Client: A phenylalanine on one of the target's strands stands out at this site. The target is the molybdopterin synthase sulfur carrier subunit from Actinomycetota, and the design is a 92-residue minibinder.

Target: MPSVTVRIPAVLAQVGDGRTAIPVEAGTVGGALEALFAVLPQLRVHVFDESGGIRPHVALFHEGRTVRGVAGLAGPVAHGDVVTVLQAVSGG

Starting binder: SVFEMYEKIKNPEGLYKYIKDEELVKEIERFIIALEKEEGVPGSLVKMLFNYLKAIQKAYRAGNEFNMNALMEDFIMLLEPVFKRIRRELNQ

Consultant: That is target Phe61, and the binder faces the site with its fourth and fifth helices. Every structure and binding outcome here is predicted, not measured.

Client: Binder Ala70 grazes target Ala10, and binder Leu90 has no steady contact. Does A70N/L90R make the association less stable?

Consultant: No, it is predicted to become more stable, and this variant becomes the reference. Asn70 packs against target Ala10 and hydrogen-bonds to target Gln14, while Arg90 makes no lasting contact. The new bond is the likelier cause, though neither mutation is tried alone.

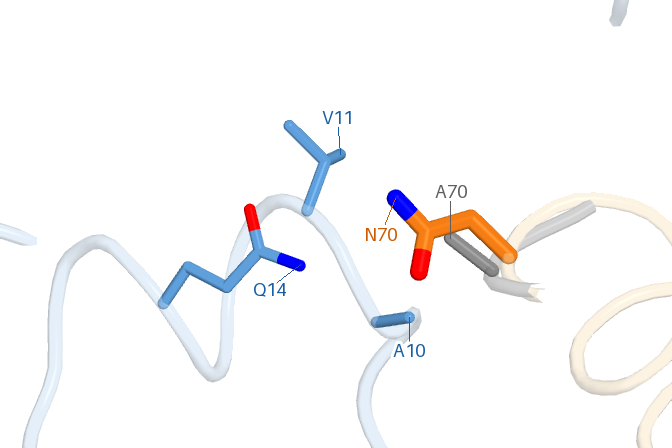
A70N near target Ala10, Val11 and Gln14, with the old side chain gray, the new one orange and target residues blue. These views use one predicted model apiece and draw its polar contacts as dashes; the description keeps to bonds found in a majority of the models.

Client: Binder Phe66 rests on target Gln14. Binder Lys84 lies against target Glu63 and Gly64, forming a salt bridge with the glutamate. Does F66T/K84N help or hurt?

Consultant: It hurts predicted binding badly. Neither replacement keeps a steady contact. Losing the aromatic surface, the positive charge or both could explain it.

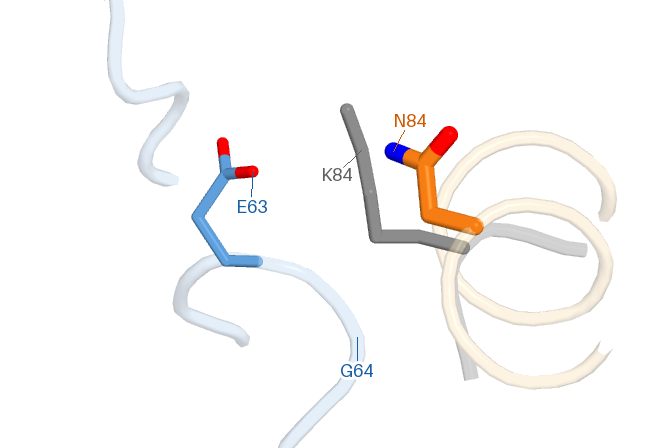
K84N beside target Glu63 and Gly64.

Client: Binder Leu45 sits against target Phe61. How would you categorise L45H?

Consultant: Strongly affinity-reducing, in the model. His45 still meets the ring, but binder Lys84 loses its packing with target Gly64, and binder Arg88 with target Arg65. A polar imidazole probably suits this hydrophobic spot less well.

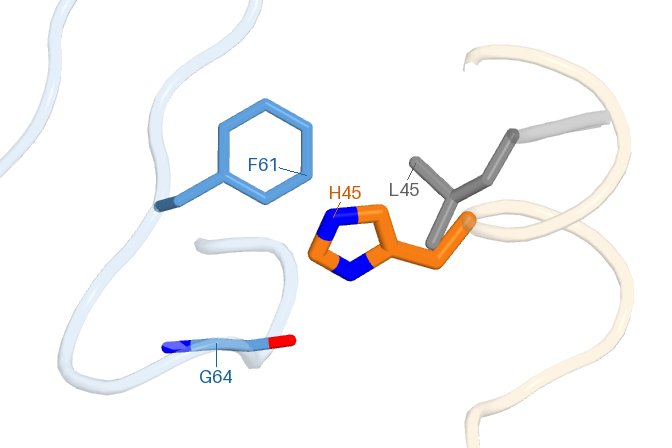
L45H beside target Phe61 and Gly64.

Client: Binder Met77 nestles among target Arg7, Ile8, Pro9, Thr84 and Leu86, while binder Arg85 brushes target Gly64. Is M77Q/R85A an upgrade over the reference?

Consultant: No, it is a large predicted downgrade, with no reliable pose. Putting an amide into methionine's largely nonpolar seat is my suspect, but the mutations are not separated.

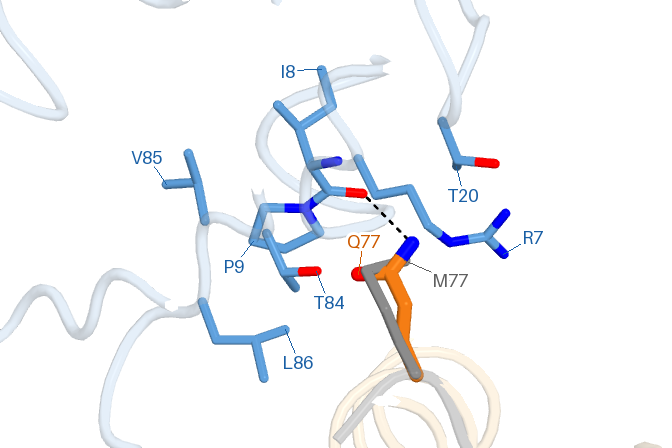
M77Q among target Arg7, Ile8, Pro9, Thr84 and Leu86.

Client: Binder Lys58 just reaches target Gly92, and binder Lys84 pairs with target Glu63. Is the target bound less tightly after K58Y/K84N?

Consultant: Yes, far less tightly by prediction, and the binder's placement is uncertain. Both variants containing K84N fare poorly, which suggests the salt bridge matters, although each carries another mutation.

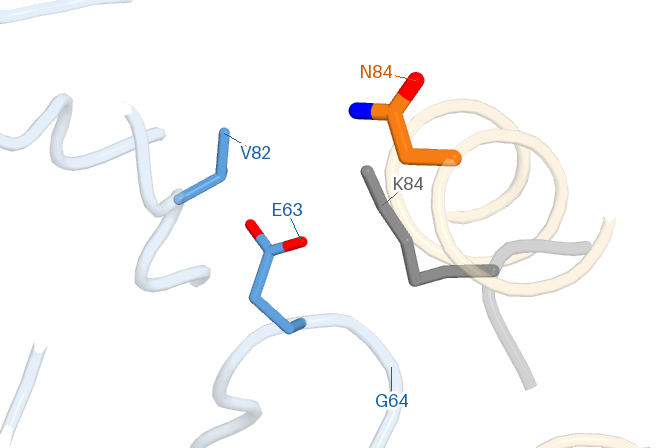
K84N with target Glu63, Gly64 and Val82.

Client: Binder Glu80 forms a salt bridge with target Arg7. Binder Arg88 hydrogen-bonds to the target's Glu63 backbone and leans on its Arg65, despite their like charges. Does E80H/R88E weaken or strengthen the grip?

Consultant: It greatly weakens the modelled grip, leaving no trustworthy pose. Glu88 might seem a good partner for target Arg65, but it cannot donate arginine's hydrogen bond, and His80 gives up the negative charge. Either could be responsible.

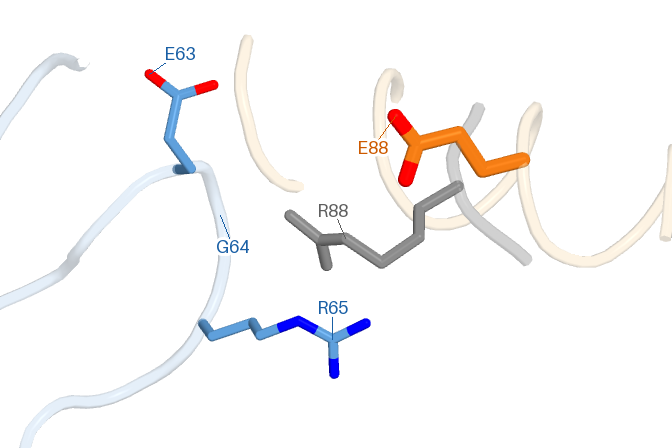
R88E near target Glu63, Gly64 and Arg65.

Client: Binder Tyr52 hydrogen-bonds to the backbone of target Gln87 and covers target Val89. Does Y52V destabilise the complex?

Consultant: Yes, the computed association is much less stable, with no dependable pose. Valine lacks both the reach and the hydroxyl, so it presumably cannot keep that backbone bond.

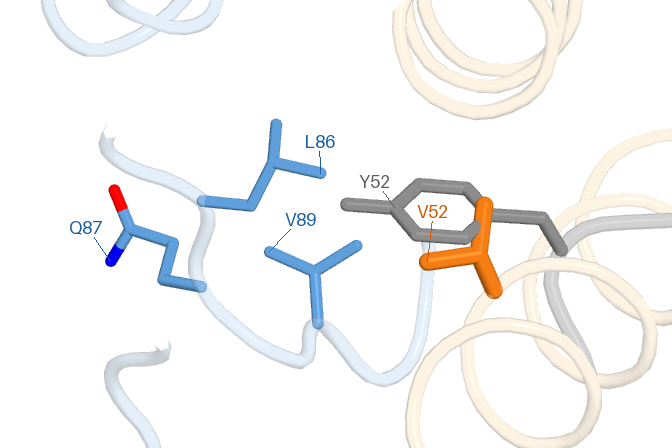
Y52V near target Leu86, Gln87 and Val89.

Client: Binder Leu71 skims target Val89, and binder Glu80 pairs with target Arg7. Does L71Y/E80W help or hurt?

Consultant: It hurts severely in the prediction, which settles on no convincing arrangement. The lost charge pair or crowding by the new rings may be to blame.

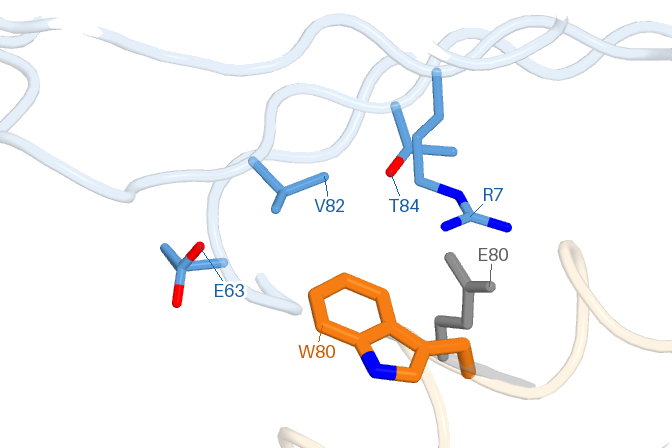
E80W with target Arg7, Glu63, Val82 and Thr84.

Client: Binder Met48 rests on target Ala59. Which category fits M48R/E80I, which also replaces the partner of target Arg7?

Consultant: Sharply affinity-reducing, as modelled, again without a credible pose. Arginine brings charge to a nonpolar contact, and isoleucine cannot form a salt bridge. Their shares of the loss are unknown.

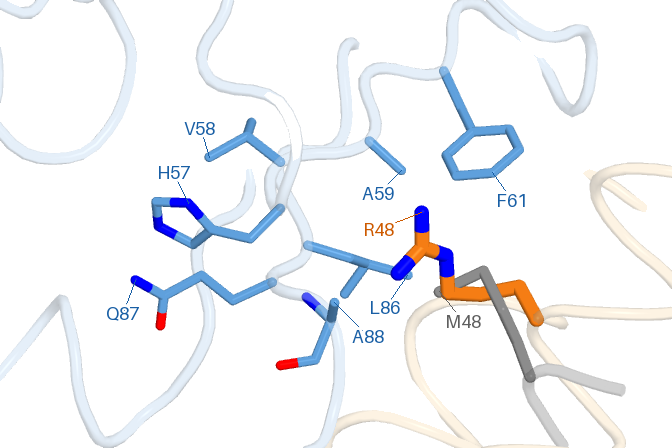
M48R near target Ala59, Phe61 and Leu86.

Client: Binder Lys84 and Arg88 engage the side chain and backbone of target Glu63, respectively. Is K84R/R88H an upgrade?

Consultant: No, it is a predicted downgrade. Arg84 keeps the salt bridge and adds a hydrogen bond to the target's Gly80 backbone, but His88 holds no steady contact. Binder Pro81 also leaves target Phe61, and binder Arg85 approaches the like-charged target Arg65. Keeping the bridge seems insufficient to offset these changes.

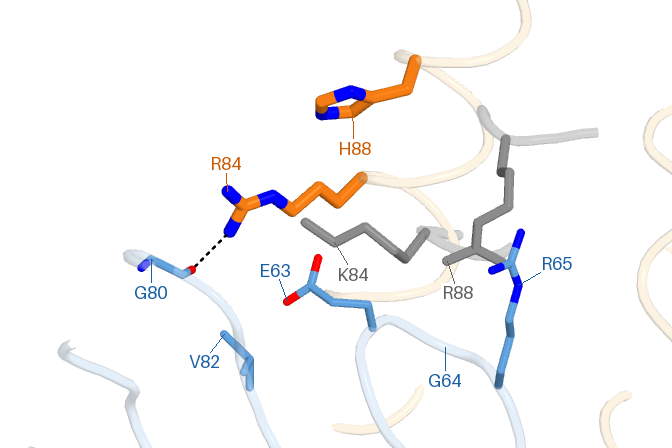
K84R/R88H with target Glu63, Gly64, Arg65 and Gly80.

Client: Binder Asp74 touches target Pro9 and Leu86 and hydrogen-bonds to the backbone of target Ala10. Is the target held less tightly after D74M?

Consultant: Yes, less tightly, the model says. Met74 contacts target Pro9, Leu86 and Gln87, but the pose shifts, and binder Glu73 takes over the bond to Ala10. Extra nonpolar surface apparently does not replace aspartate's short polar anchor.

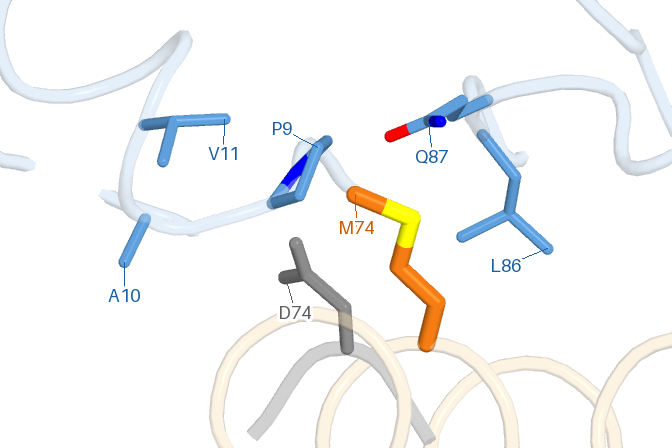
D74M near target Pro9, Ala10, Leu86 and Gln87.

Client: Binder Leu24 has no steady target contact, and binder Arg85 only brushes target Gly64. Does L24G/R85N weaken or strengthen the grip?

Consultant: It greatly strengthens the predicted grip, and both mutations join the reference. Asn85 packs against target Gly64 and hydrogen-bonds to its backbone, and binder Pro81 now touches that glycine too. A short neutral amide plausibly suits a loop carrying target Arg65. Gly24 makes no steady contact, but an indirect contribution remains possible.

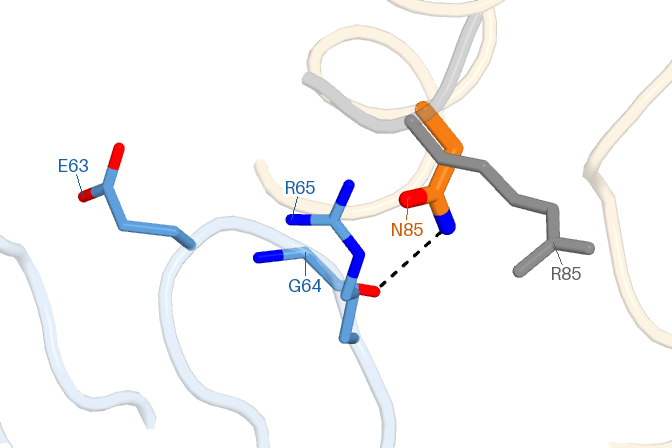
R85N beside target Glu63, Gly64 and Arg65.

Client: Binder Tyr52 still engages target Gln87 and Val89. Does Y52E make the association less stable?

Consultant: Yes, much less stable, as computed. Glu52 touches target Val89 but loses the backbone bond, and binder Asn51 and Lys54 let go of target Gly91. As with valine, the missing ring and hydroxyl are the probable reason.

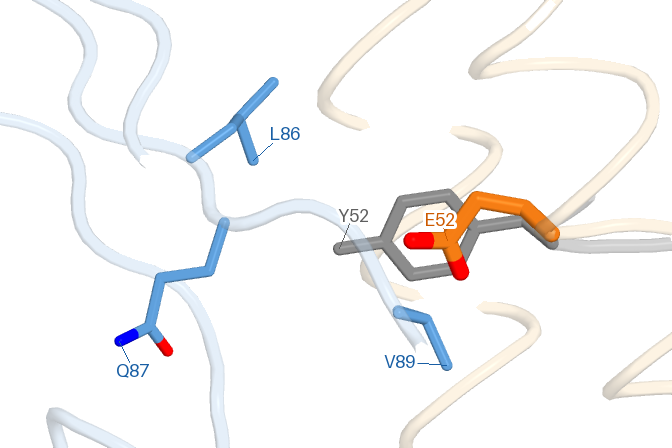
Y52E near target Leu86, Gln87 and Val89.

Client: Binder Asp74 now touches target Pro9 and bonds to target Ala10. Does D74P help or hurt?

Consultant: It hurts predicted binding greatly. Pro74 only grazes target Leu86, and binder Phe66 and Asn70 lose their packing with target Gln14 and Ala10. Proline's side chain cannot make the hydrogen bond and may also distort the helix.

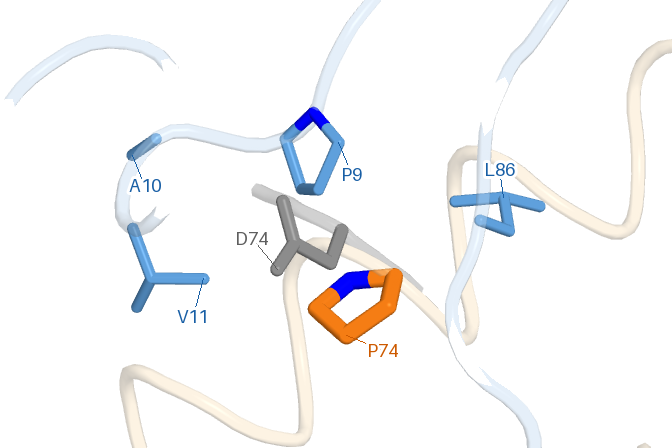
D74P near target Pro9, Ala10, Val11 and Leu86.

Client: Binder Asn51 lies against target Val89 and Gly91, and binder Asp74 against target Pro9 and Ala10. How would you categorise N51Q/D74E?

Consultant: Heavily affinity-reducing, by prediction. Gln51 loses steady contact, while Glu74 bonds to the target's Gln87 and Ala88 backbone instead of Ala10. The pose shifts, separating binder Leu45 from target Phe61 and breaking binder Tyr52's hydrogen bond. Either longer side chain may push the binder out of register.

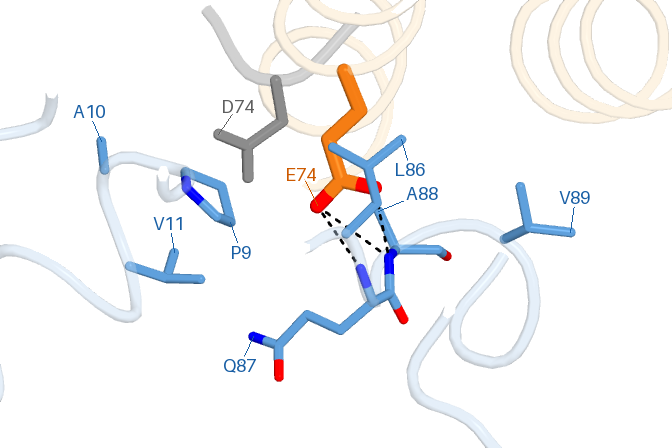
D74E with target Pro9, Ala10, Gln87 and Ala88.

Client: Binder Glu80 pairs with target Arg7, and binder Arg88 meets target Glu63 and Arg65. Is E80P/R88F an upgrade?

Consultant: No, a steep modelled downgrade. Neither new residue holds a contact, and binder Pro81 and Asn85 lose their packing with target Gly64. Removing both polar links probably loosens this end of the helix.

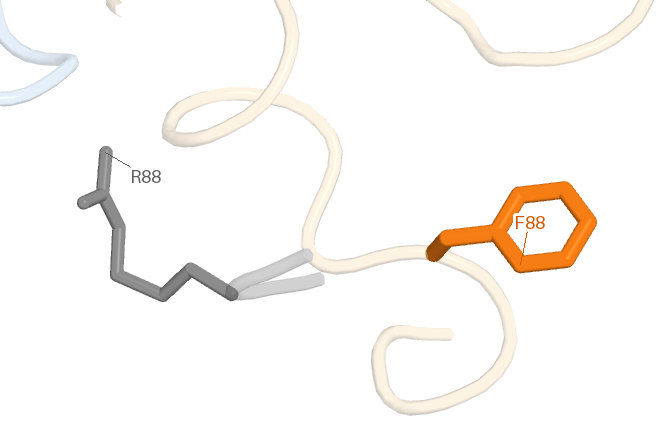
R88F, with the old binder laid onto the new pose and no target residue near enough to draw.

Client: Binder Pro81 touches target Phe61 and Gly64. Is the target bound less tightly after P81V?

Consultant: No, it is predicted to be bound more tightly, so the mutation stays. Val81 keeps both contacts and adds target Thr84. Binder Asp74 regains target Leu86, though binder Leu78 leaves Phe61 and binder Lys84 leaves Gly64. Valine probably fills the space better and restores a backbone NH to the helix.

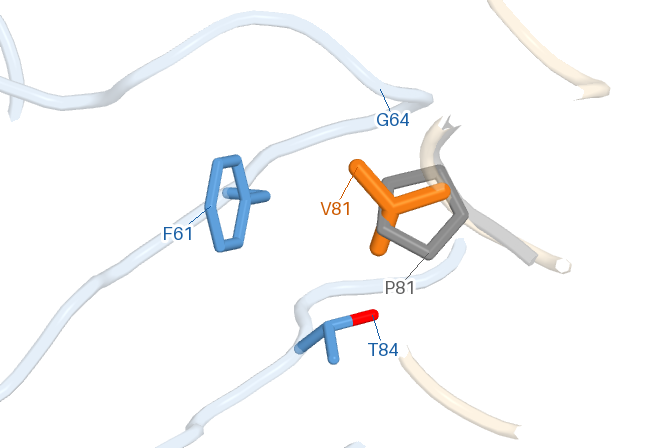
P81V with target Phe61, Gly64 and Thr84.

Client: Which design is best overall?

Consultant: The one carrying L24G/A70N/P81V/R85N/L90R. It is predicted to bind far better than the start, with a confidently modelled interface.

Final binder: SVFEMYEKIKNPEGLYKYIKDEEGVKEIERFIIALEKEEGVPGSLVKMLFNYLKAIQKAYRAGNEFNMNNLMEDFIMLLEVVFKNIRRERNQ

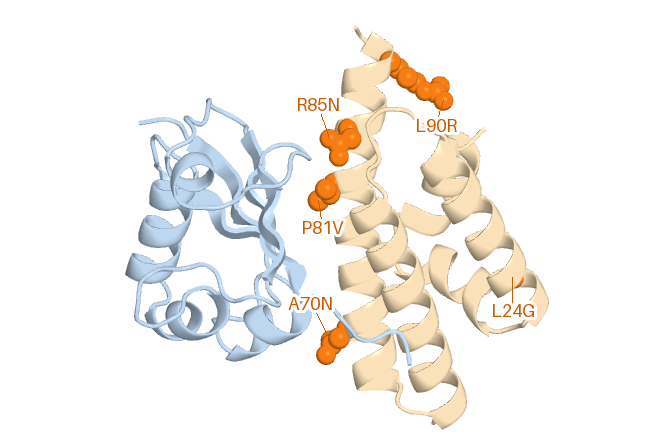
The final complex, with the target pale blue, the binder pale orange and side chains that differ from the start as orange spheres.

Client: What does this target want from a binder?

Consultant: The predictions favor nonpolar binder side chains over the target's strands: Leu45 and Val81 on Phe61, Met48 on Ala59, and Met77 and Leu78 on Leu86. Around them, they favor well-placed hydrogen bonds: binder Tyr52, Asp74, Asn85 and Arg88 to the backbone of target Gln87, Ala10, Gly64 and Glu63, respectively, and binder Asn70 to target Gln14. They also favor keeping binder Glu80 opposite target Arg7 and binder Lys84 opposite target Glu63.

The evidence is clearest at binder positions 45, 52, 74 and 81, which are mutated alone. The rest relies on paired mutations or contacts. The predictions argue against polar groups in the nonpolar patch, breaking the salt bridges, and trading a backbone hydrogen bond for extra bulk.